The starting design was a 67-residue minibinder that laid two helices against its target, a bacterial DUF5615 domain-containing protein.

Target sequence: MKILIDMNLPPRWVQVFAAESWEALHWSEVGAPTASDREIMAWAGDKGYVVFTHDLDFSALLAATQGEGPSVIQVRTQNVLPEAIGTLVINAMKQFQHELEKGALITIDPHRARSRILPFKT

Starting binder sequence: SEAMKRELAKEVMNFAELLLSDAQSGEMEKEEALEHHEVILRDFGEVFTEAQRQRLEEILAEIRAVQ

This is the structural model for those sequences.
């Protein structure tokens, strides 16, 4: 699994994901700190990365990809440090590994993780 | 292009309808759905037609009415 960590999350997550033998990059290693969310999503989609973020714009952007965009792991907690949510995040990524291959939104809140495949098909 | 904006608007409208459905069913907390809806209006407002904006206002009111 390849994970792109948004600028709004701590770079130390790279080491947390590496401990699971997952490839991870923090956006500060990849591009401009001023890059738009659309630019970050495009890069992640092109390179086969899942986006790990605290920013709600990525949920709407994922919906717009019609299932072709990168999956998004959206953190909704106040504390985003690995010590606070690391076990919850890692367990969620293992639980929803197949969904993450299909343009899923994984939402992480203080008590649970949830998955929804996007876009909503009509 | 205009075609791309219309497709983006259509898909974001589908997401907004999903937020309402999830709030009504209890799959999503009302406050979470409101947070997503606020981001939709703030960051995607320019792509919507007037009819779509009217529907987004209706969706917002319905989410707020969830008990």

On binder helix 1, Glu7 and Glu11 met target Gln66, Phe15 lay across target Ser59, Ala60 and Ala63, and Leu18 and Asp22 reached target Arg116. On helix 2, Glu32 and Glu35 paired with target Arg76, while Val39, Asp43 and Phe44 ran along target Leu56, Asp57, Ala60 and Leu61.

All structures and outcomes here came from interface predictions, with no affinity measured. Each mutant was built on the best design so far, called the template, and a replacement was carried forward only if it improved on that template.

The first mutant was E7F, on helix 1, where binder Glu7 had made a hydrogen bond to target Gln66. In complex with the target, the replacement was predicted to be affinity-neutral. Phe7 rested against Gln66, so a nonpolar contact may have roughly paid for the missing hydrogen bond.

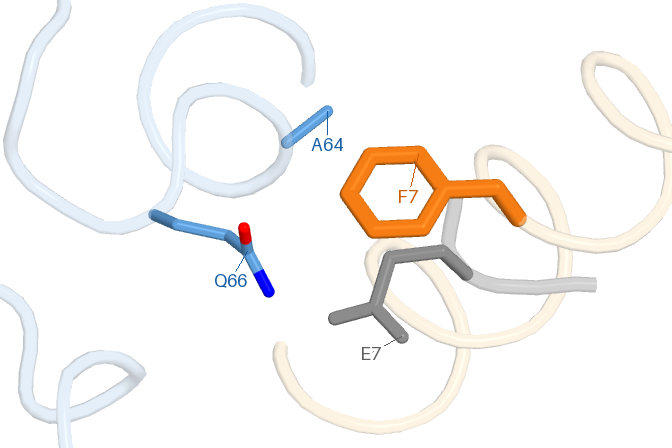
E7F near target Ala64 and Gln66, with the old side chain in gray, the new one in orange and target residues in blue. The close-ups each come from a single predicted structure, whose polar contacts are dashed; the discussion ignores those that don't recur across predictions.

E35W replaced a helix 2 glutamate that had formed a salt bridge with target Arg76. The binder bearing it underperformed the template in the prediction. No reliable bound arrangement emerged, so the contacts of Trp35 could not be read. A bulky indole was presumably a poor substitute for a flexible polar partner to the arginine.

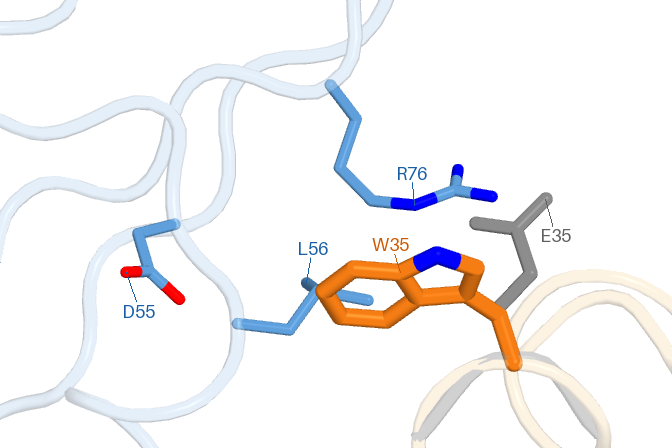
E35W laid onto the template's pose, with target Asp55, Leu56 and Arg76.

In L18Q, an amide took the place of binder Leu18, which had leaned on target Arg116. Computed binding showed a loss relative to the template. The mutant could not be placed on the target with confidence. Arginine offers a hydrocarbon stem as well as a charged tip, and a polar group may have been ill suited to lying along it.

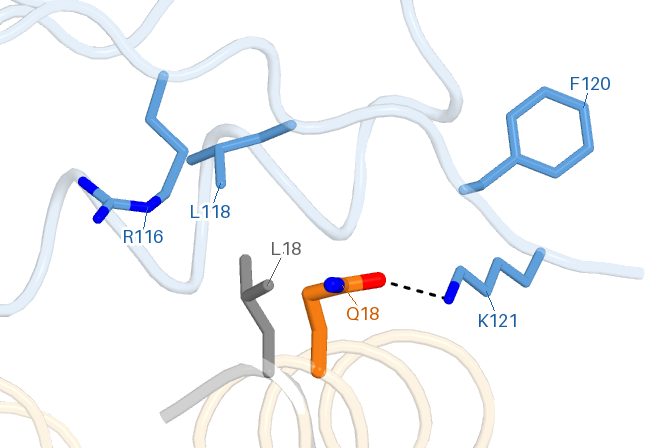
L18Q with target Arg116, Leu118, Phe120 and Lys121.

E11Y changed binder Glu11, which had touched target Ala64 and Gln66 and hydrogen-bonded to the latter. The modelled effect was to reduce affinity. The complex was too uncertain to assign contacts to Tyr11, but one plausible reading was that a large, rigid ring lacked room where helix 1 passed the end of the target helix.

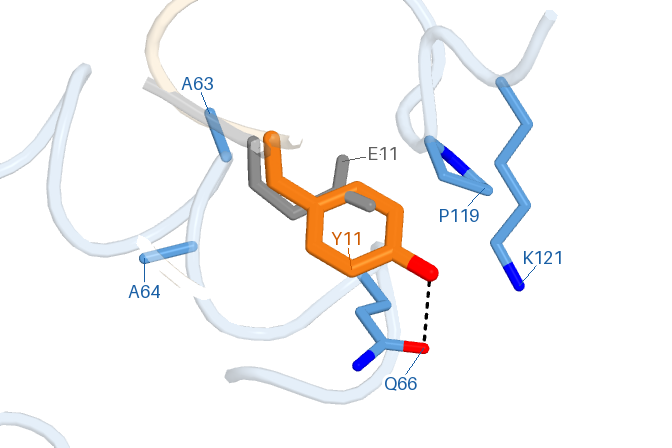
E11Y with target Ala63, Ala64, Gln66, Pro119 and Lys121.

Binder Glu32 had lain against target Arg76 and formed salt bridges with Arg76 and Arg114, while also sitting near the like-charged target Asp109. The binder bearing E32L was predicted to fall short of the template. It settled into no dependable pose. Any relief from repulsion by Asp109 was probably outweighed by giving up the attraction to the arginines.

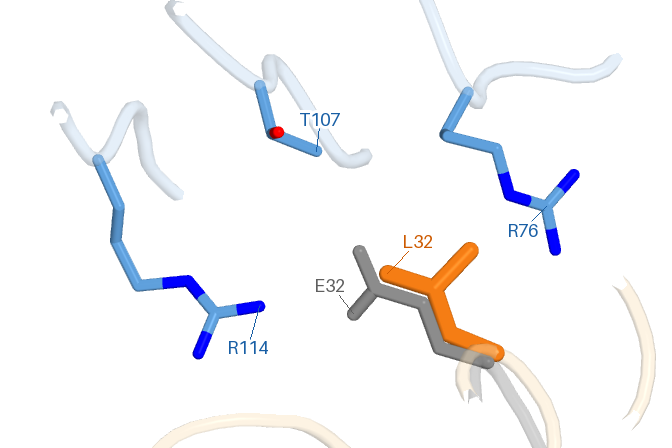
E32L with target Arg76, Thr107 and Arg114.

L8Q altered a helix 1 leucine that had only grazed target Arg38 and Ala64. For predicted binding, the result was a gain, and this mutant became the template. Gln8 sat against Ala64. Elsewhere, binder Val12 reached target Ala64, Glu35 met target Leu56, and Arg42 formed a salt bridge with target Asp57, while Glu11 lost its hydrogen bond to Gln66 and Asp43 no longer pressed on Asp57. Changes along both helices suggested a small reseating of the binder, perhaps because glutamine suited this edge of the interface better than a branched hydrocarbon.

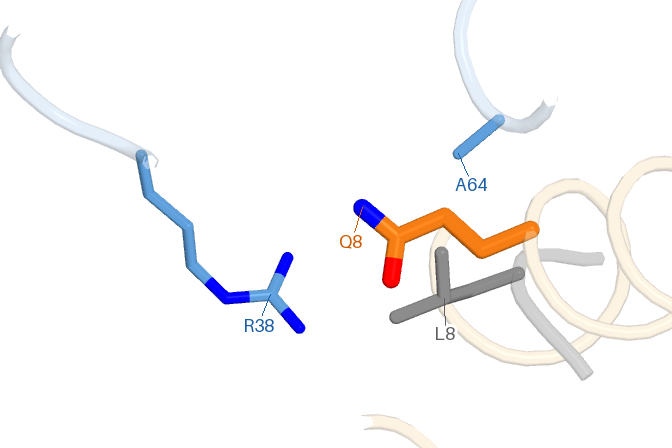
L8Q with target Arg38 and Ala64.

E7F was then made on the Gln8 template, in which binder Glu7 had no consistent contact with the target. Here it was computed to be an affinity-reducing replacement. Phe7 again rested on target Gln66, and the contacts did not explain why the same ring fared differently in this background.

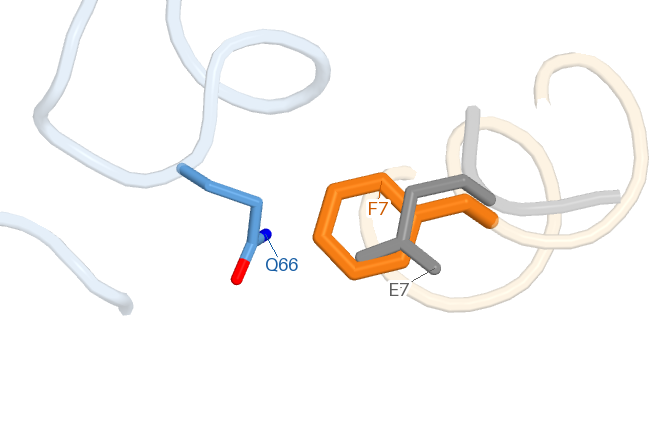
E7F on the Gln8 template, with target Gln66.

E11G removed the side chain of binder Glu11, which still lay against target Ala64 and Gln66. The binder bearing it far outperformed the template in the prediction, and Gly11 was carried forward with Gln8. The glycine only brushed target Ala63 and Gln66, but binder Glu7 gained a backbone hydrogen bond to Gln66. Glycine usually costs a helix some stability, yet here clearing the side chain probably let helix 1 approach the target more closely. The earlier loss with tyrosine fitted the same picture of limited space.

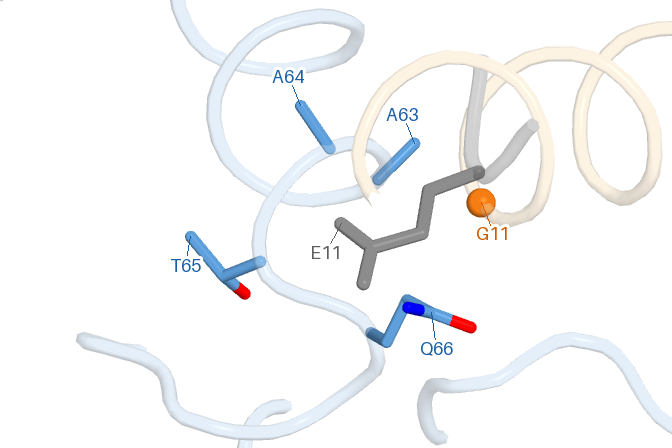
E11G with target Ala63, Ala64, Thr65 and Gln66.

E7R reversed the charge of binder Glu7, which now hydrogen-bonded to target Gln66 through both backbone and side chain. Modelled binding came out at parity with the template. Arg7 kept the backbone bond, lay along Gln66 and formed a salt bridge with target Glu68. The new ion pair may simply have offset the side-chain hydrogen bond it displaced.

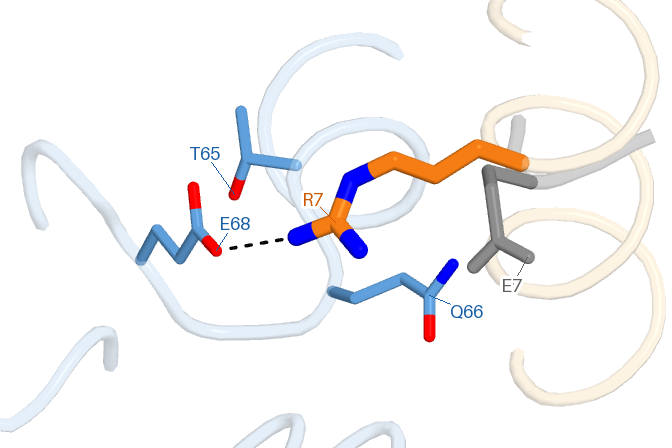
E7R with target Thr65, Gln66 and Glu68.

Q8Y put an aromatic ring where binder Gln8 had contacted target Ala64. The replacement was predicted to lower affinity. Tyr8 touched the same alanine, so the contacts alone gave no reason. With leucine also ranking below glutamine, the position seemed to prefer a slender polar side chain to a more hydrophobic one.

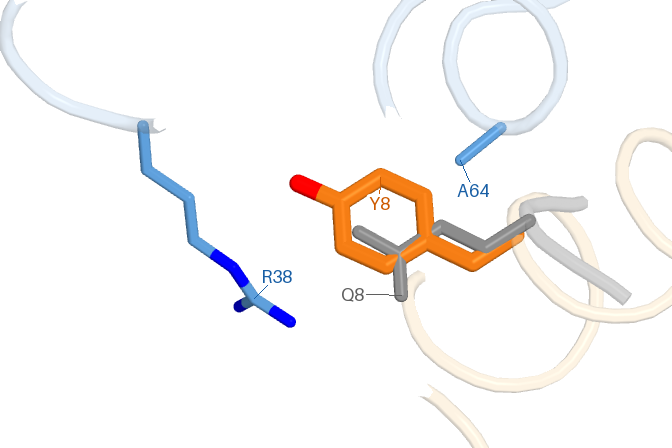
Q8Y with target Arg38 and Ala64.

E35Q exchanged the carboxylate of binder Glu35, salt-bridged to target Arg76, for an amide. The binder bearing it performed like the template in the calculation. Gln35 held Arg76 through a hydrogen bond. Set beside the tryptophan mutant, this suggested that a polar partner of about this size mattered more than a full negative charge.

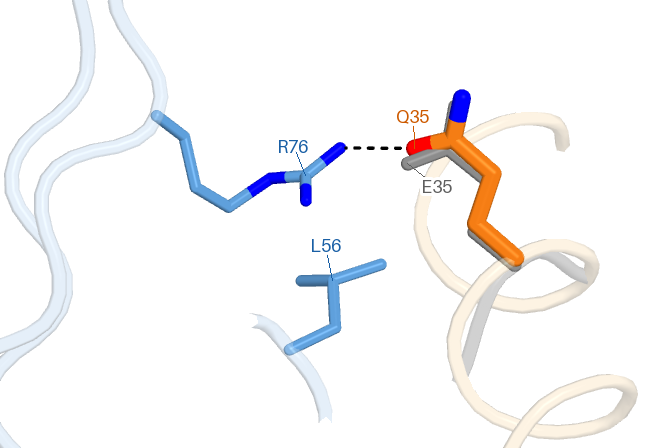
E35Q with target Leu56 and Arg76.

L18A shortened binder Leu18, which in this template touched target Arg116 and Phe120. Predicted binding was level with the template. Ala18 gave up Arg116 but stayed in contact with Phe120. Given the loss with glutamine, nonpolar character appeared to count for more than size here, although the two mutants were made on different templates.

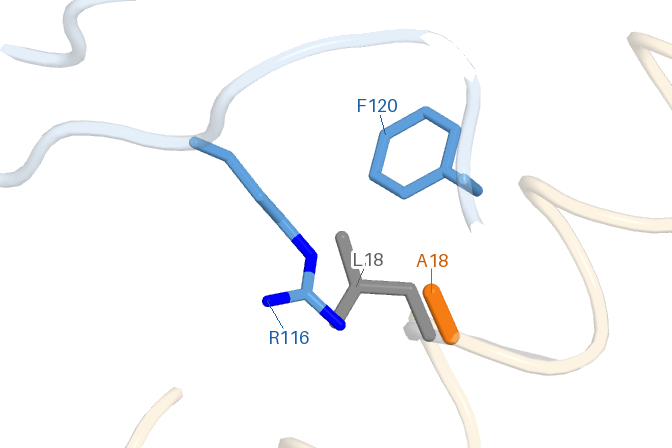
L18A with target Arg116 and Phe120.

E32W placed an indole where binder Glu32 had bridged to target Arg76 and Arg114. In the modelled complex, this was an affinity-reducing change. Trp32 still lay against Arg76, without the salt bridges. Binder Asn14 picked up a hydrogen bond to the backbone of target Phe120 and a contact with Thr122, and binder Glu27 made a backbone hydrogen bond to target Arg114. These additions apparently could not make up for the lost charge pairing.

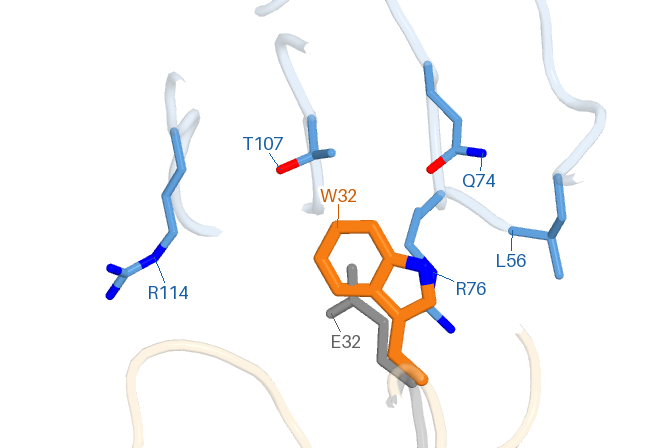
E32W with target Leu56, Gln74, Arg76, Thr107 and Arg114.

On helix 2, F44V replaced a ring that had covered target Ala60, Leu61 and Ala64. The binder bearing it was predicted to underperform the template by a wide margin. Val44 made only glancing contact with target Arg38. Valine was probably too short to reach the hydrophobic patch, and its branching close to the backbone is also less favorable in a helix.

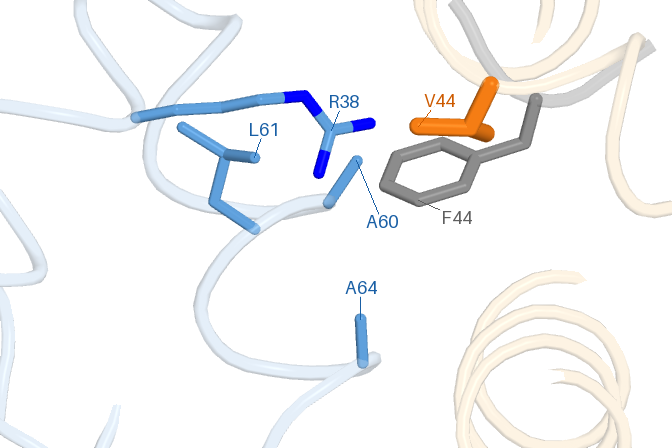
F44V with target Arg38, Ala60, Leu61 and Ala64.

V12L lengthened binder Val12, which had rested on target Ala64. For computed binding, the result was parity with the template. Leu12 reached target Ala60 as well as Ala64, but binder Phe15 lost its own contact with Ala60. The larger residue seemed to take over surface that a neighbor had already covered.

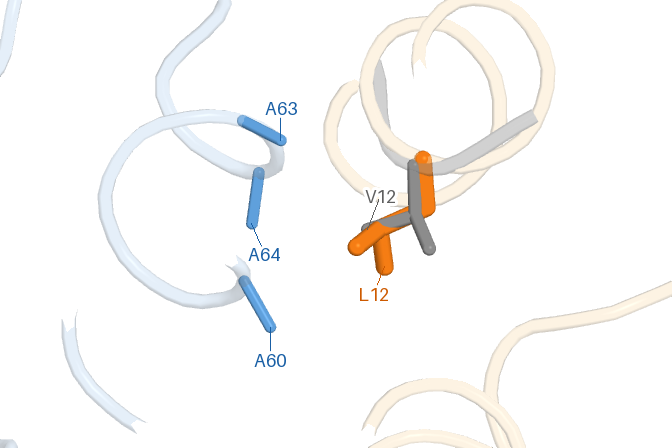
V12L with target Ala60, Ala63 and Ala64.

E7T put a short hydroxyl-bearing residue in place of binder Glu7, with its backbone and side-chain hydrogen bonds to target Gln66. The replacement was computed to be neutral for affinity. Thr7 retained only the backbone bond. Since arginine had also kept that bond and ranked alike, the main chain likely supplied the useful interaction in the Gly11 template.

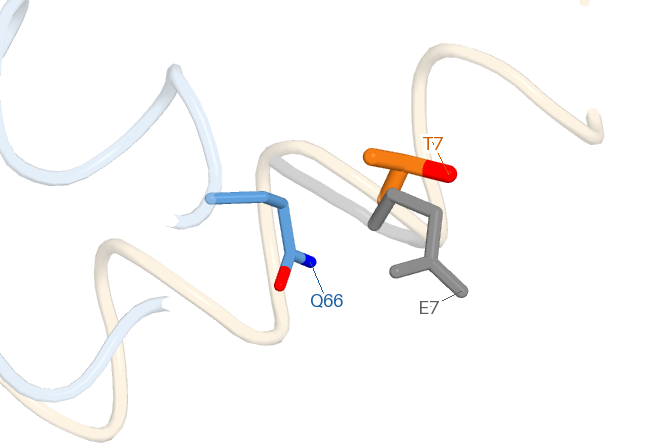
E7T with target Gln66.

D43L replaced binder Asp43, whose carboxylate had sat close to that of target Asp57. The binder bearing it outperformed the template in the prediction, so Leu43 joined Gln8 and Gly11 in a new template. The leucine nestled against target Asp57 and Leu61 and made a backbone hydrogen bond to target Arg38. It probably helped both by removing repulsion and by extending the nonpolar contact beside binder Phe44, though this mutant could not separate those effects.

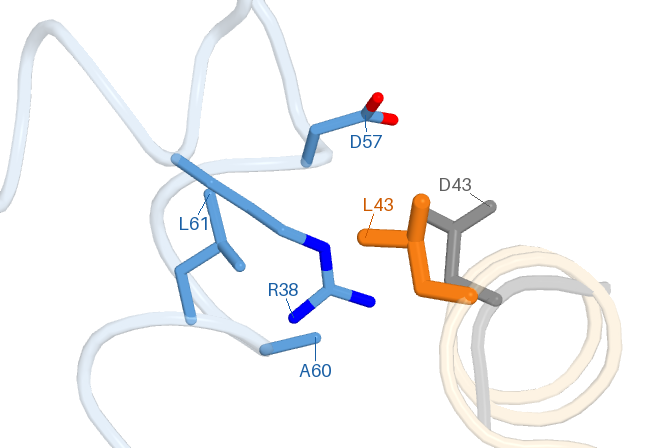
D43L with target Arg38, Asp57, Ala60 and Leu61.

E32P introduced proline at binder Glu32, which was still paired with target Arg76 and Arg114. Modelled binding showed a loss against the template. Pro32 scarcely reached Arg76, and Glu27 in the binder loop took up contact and a salt bridge with Arg114. Proline may have strained helix 2, but the simplest explanation shared with leucine and tryptophan was the missing carboxylate.

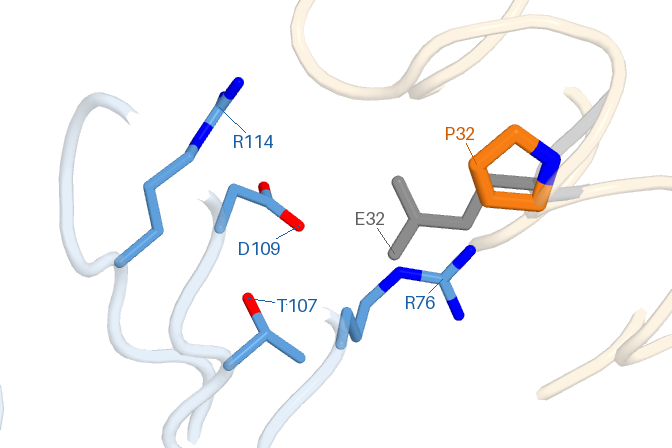
E32P with target Arg76, Thr107, Asp109 and Arg114.

R42K swapped one basic residue for another where binder Arg42 had formed a salt bridge with target Asp57. It was predicted to be an affinity-neutral change, and the template kept its arginine. Lys42 made the same bridge, suggesting that either positive group could serve.

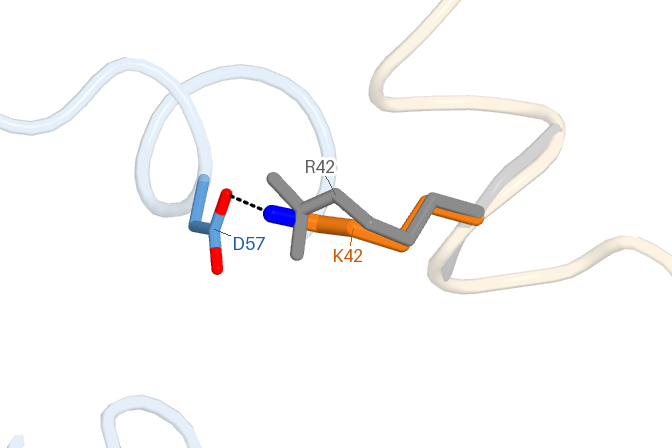
R42K with target Asp57.

The best design overall carried L8Q, E11G and D43L. It ranked far above the starting design, and its interface was predicted with confidence.

Final binder sequence: SEAMKREQAKGVMNFAELLLSDAQSGEMEKEEALEHHEVILRLFGEVFTEAQRQRLEEILAEIRAVQ

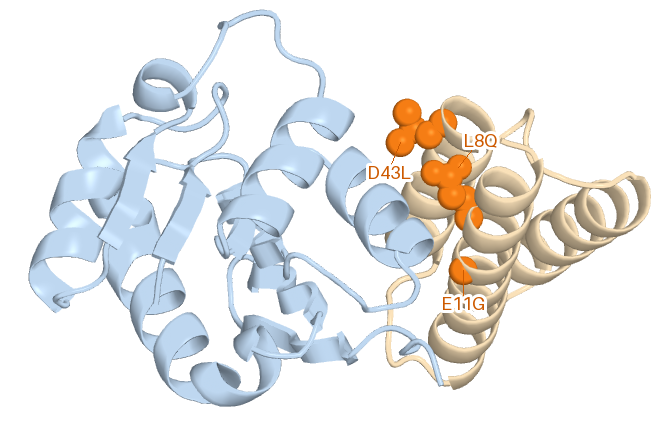
The final complex, with the target in pale blue, the binder in pale orange and the side chains that differ from the start as orange spheres.

Taken together, the predictions favored a binder that covered the target helix around Ala60, Leu61 and Ala64 with nonpolar side chains: a large ring at binder position 44, leucine at 43, and valine or leucine at 12. Binder Phe15 and Val39 extended that cover and Asp22 paired with target Arg116, though none of these was varied. On helix 1, the preferred residues were glutamine at 8, glycine at 11 and a nonpolar residue at 18. With Gly11 in place, position 7 accepted glutamate, arginine or threonine, each keeping the backbone bond to target Gln66.

Around this core, the predictions favored an acid at binder position 32 facing target Arg76 and Arg114, and accepted glutamate or glutamine at 35 and either arginine or lysine at 42 opposite target Asp57. They disfavored aromatic bulk at binder positions 8, 11 and 35, phenylalanine at 7 on the Gln8 template, glutamine at 18, an uncharged residue at 32, an acid at 43 and, most strongly, shrinking Phe44 to valine.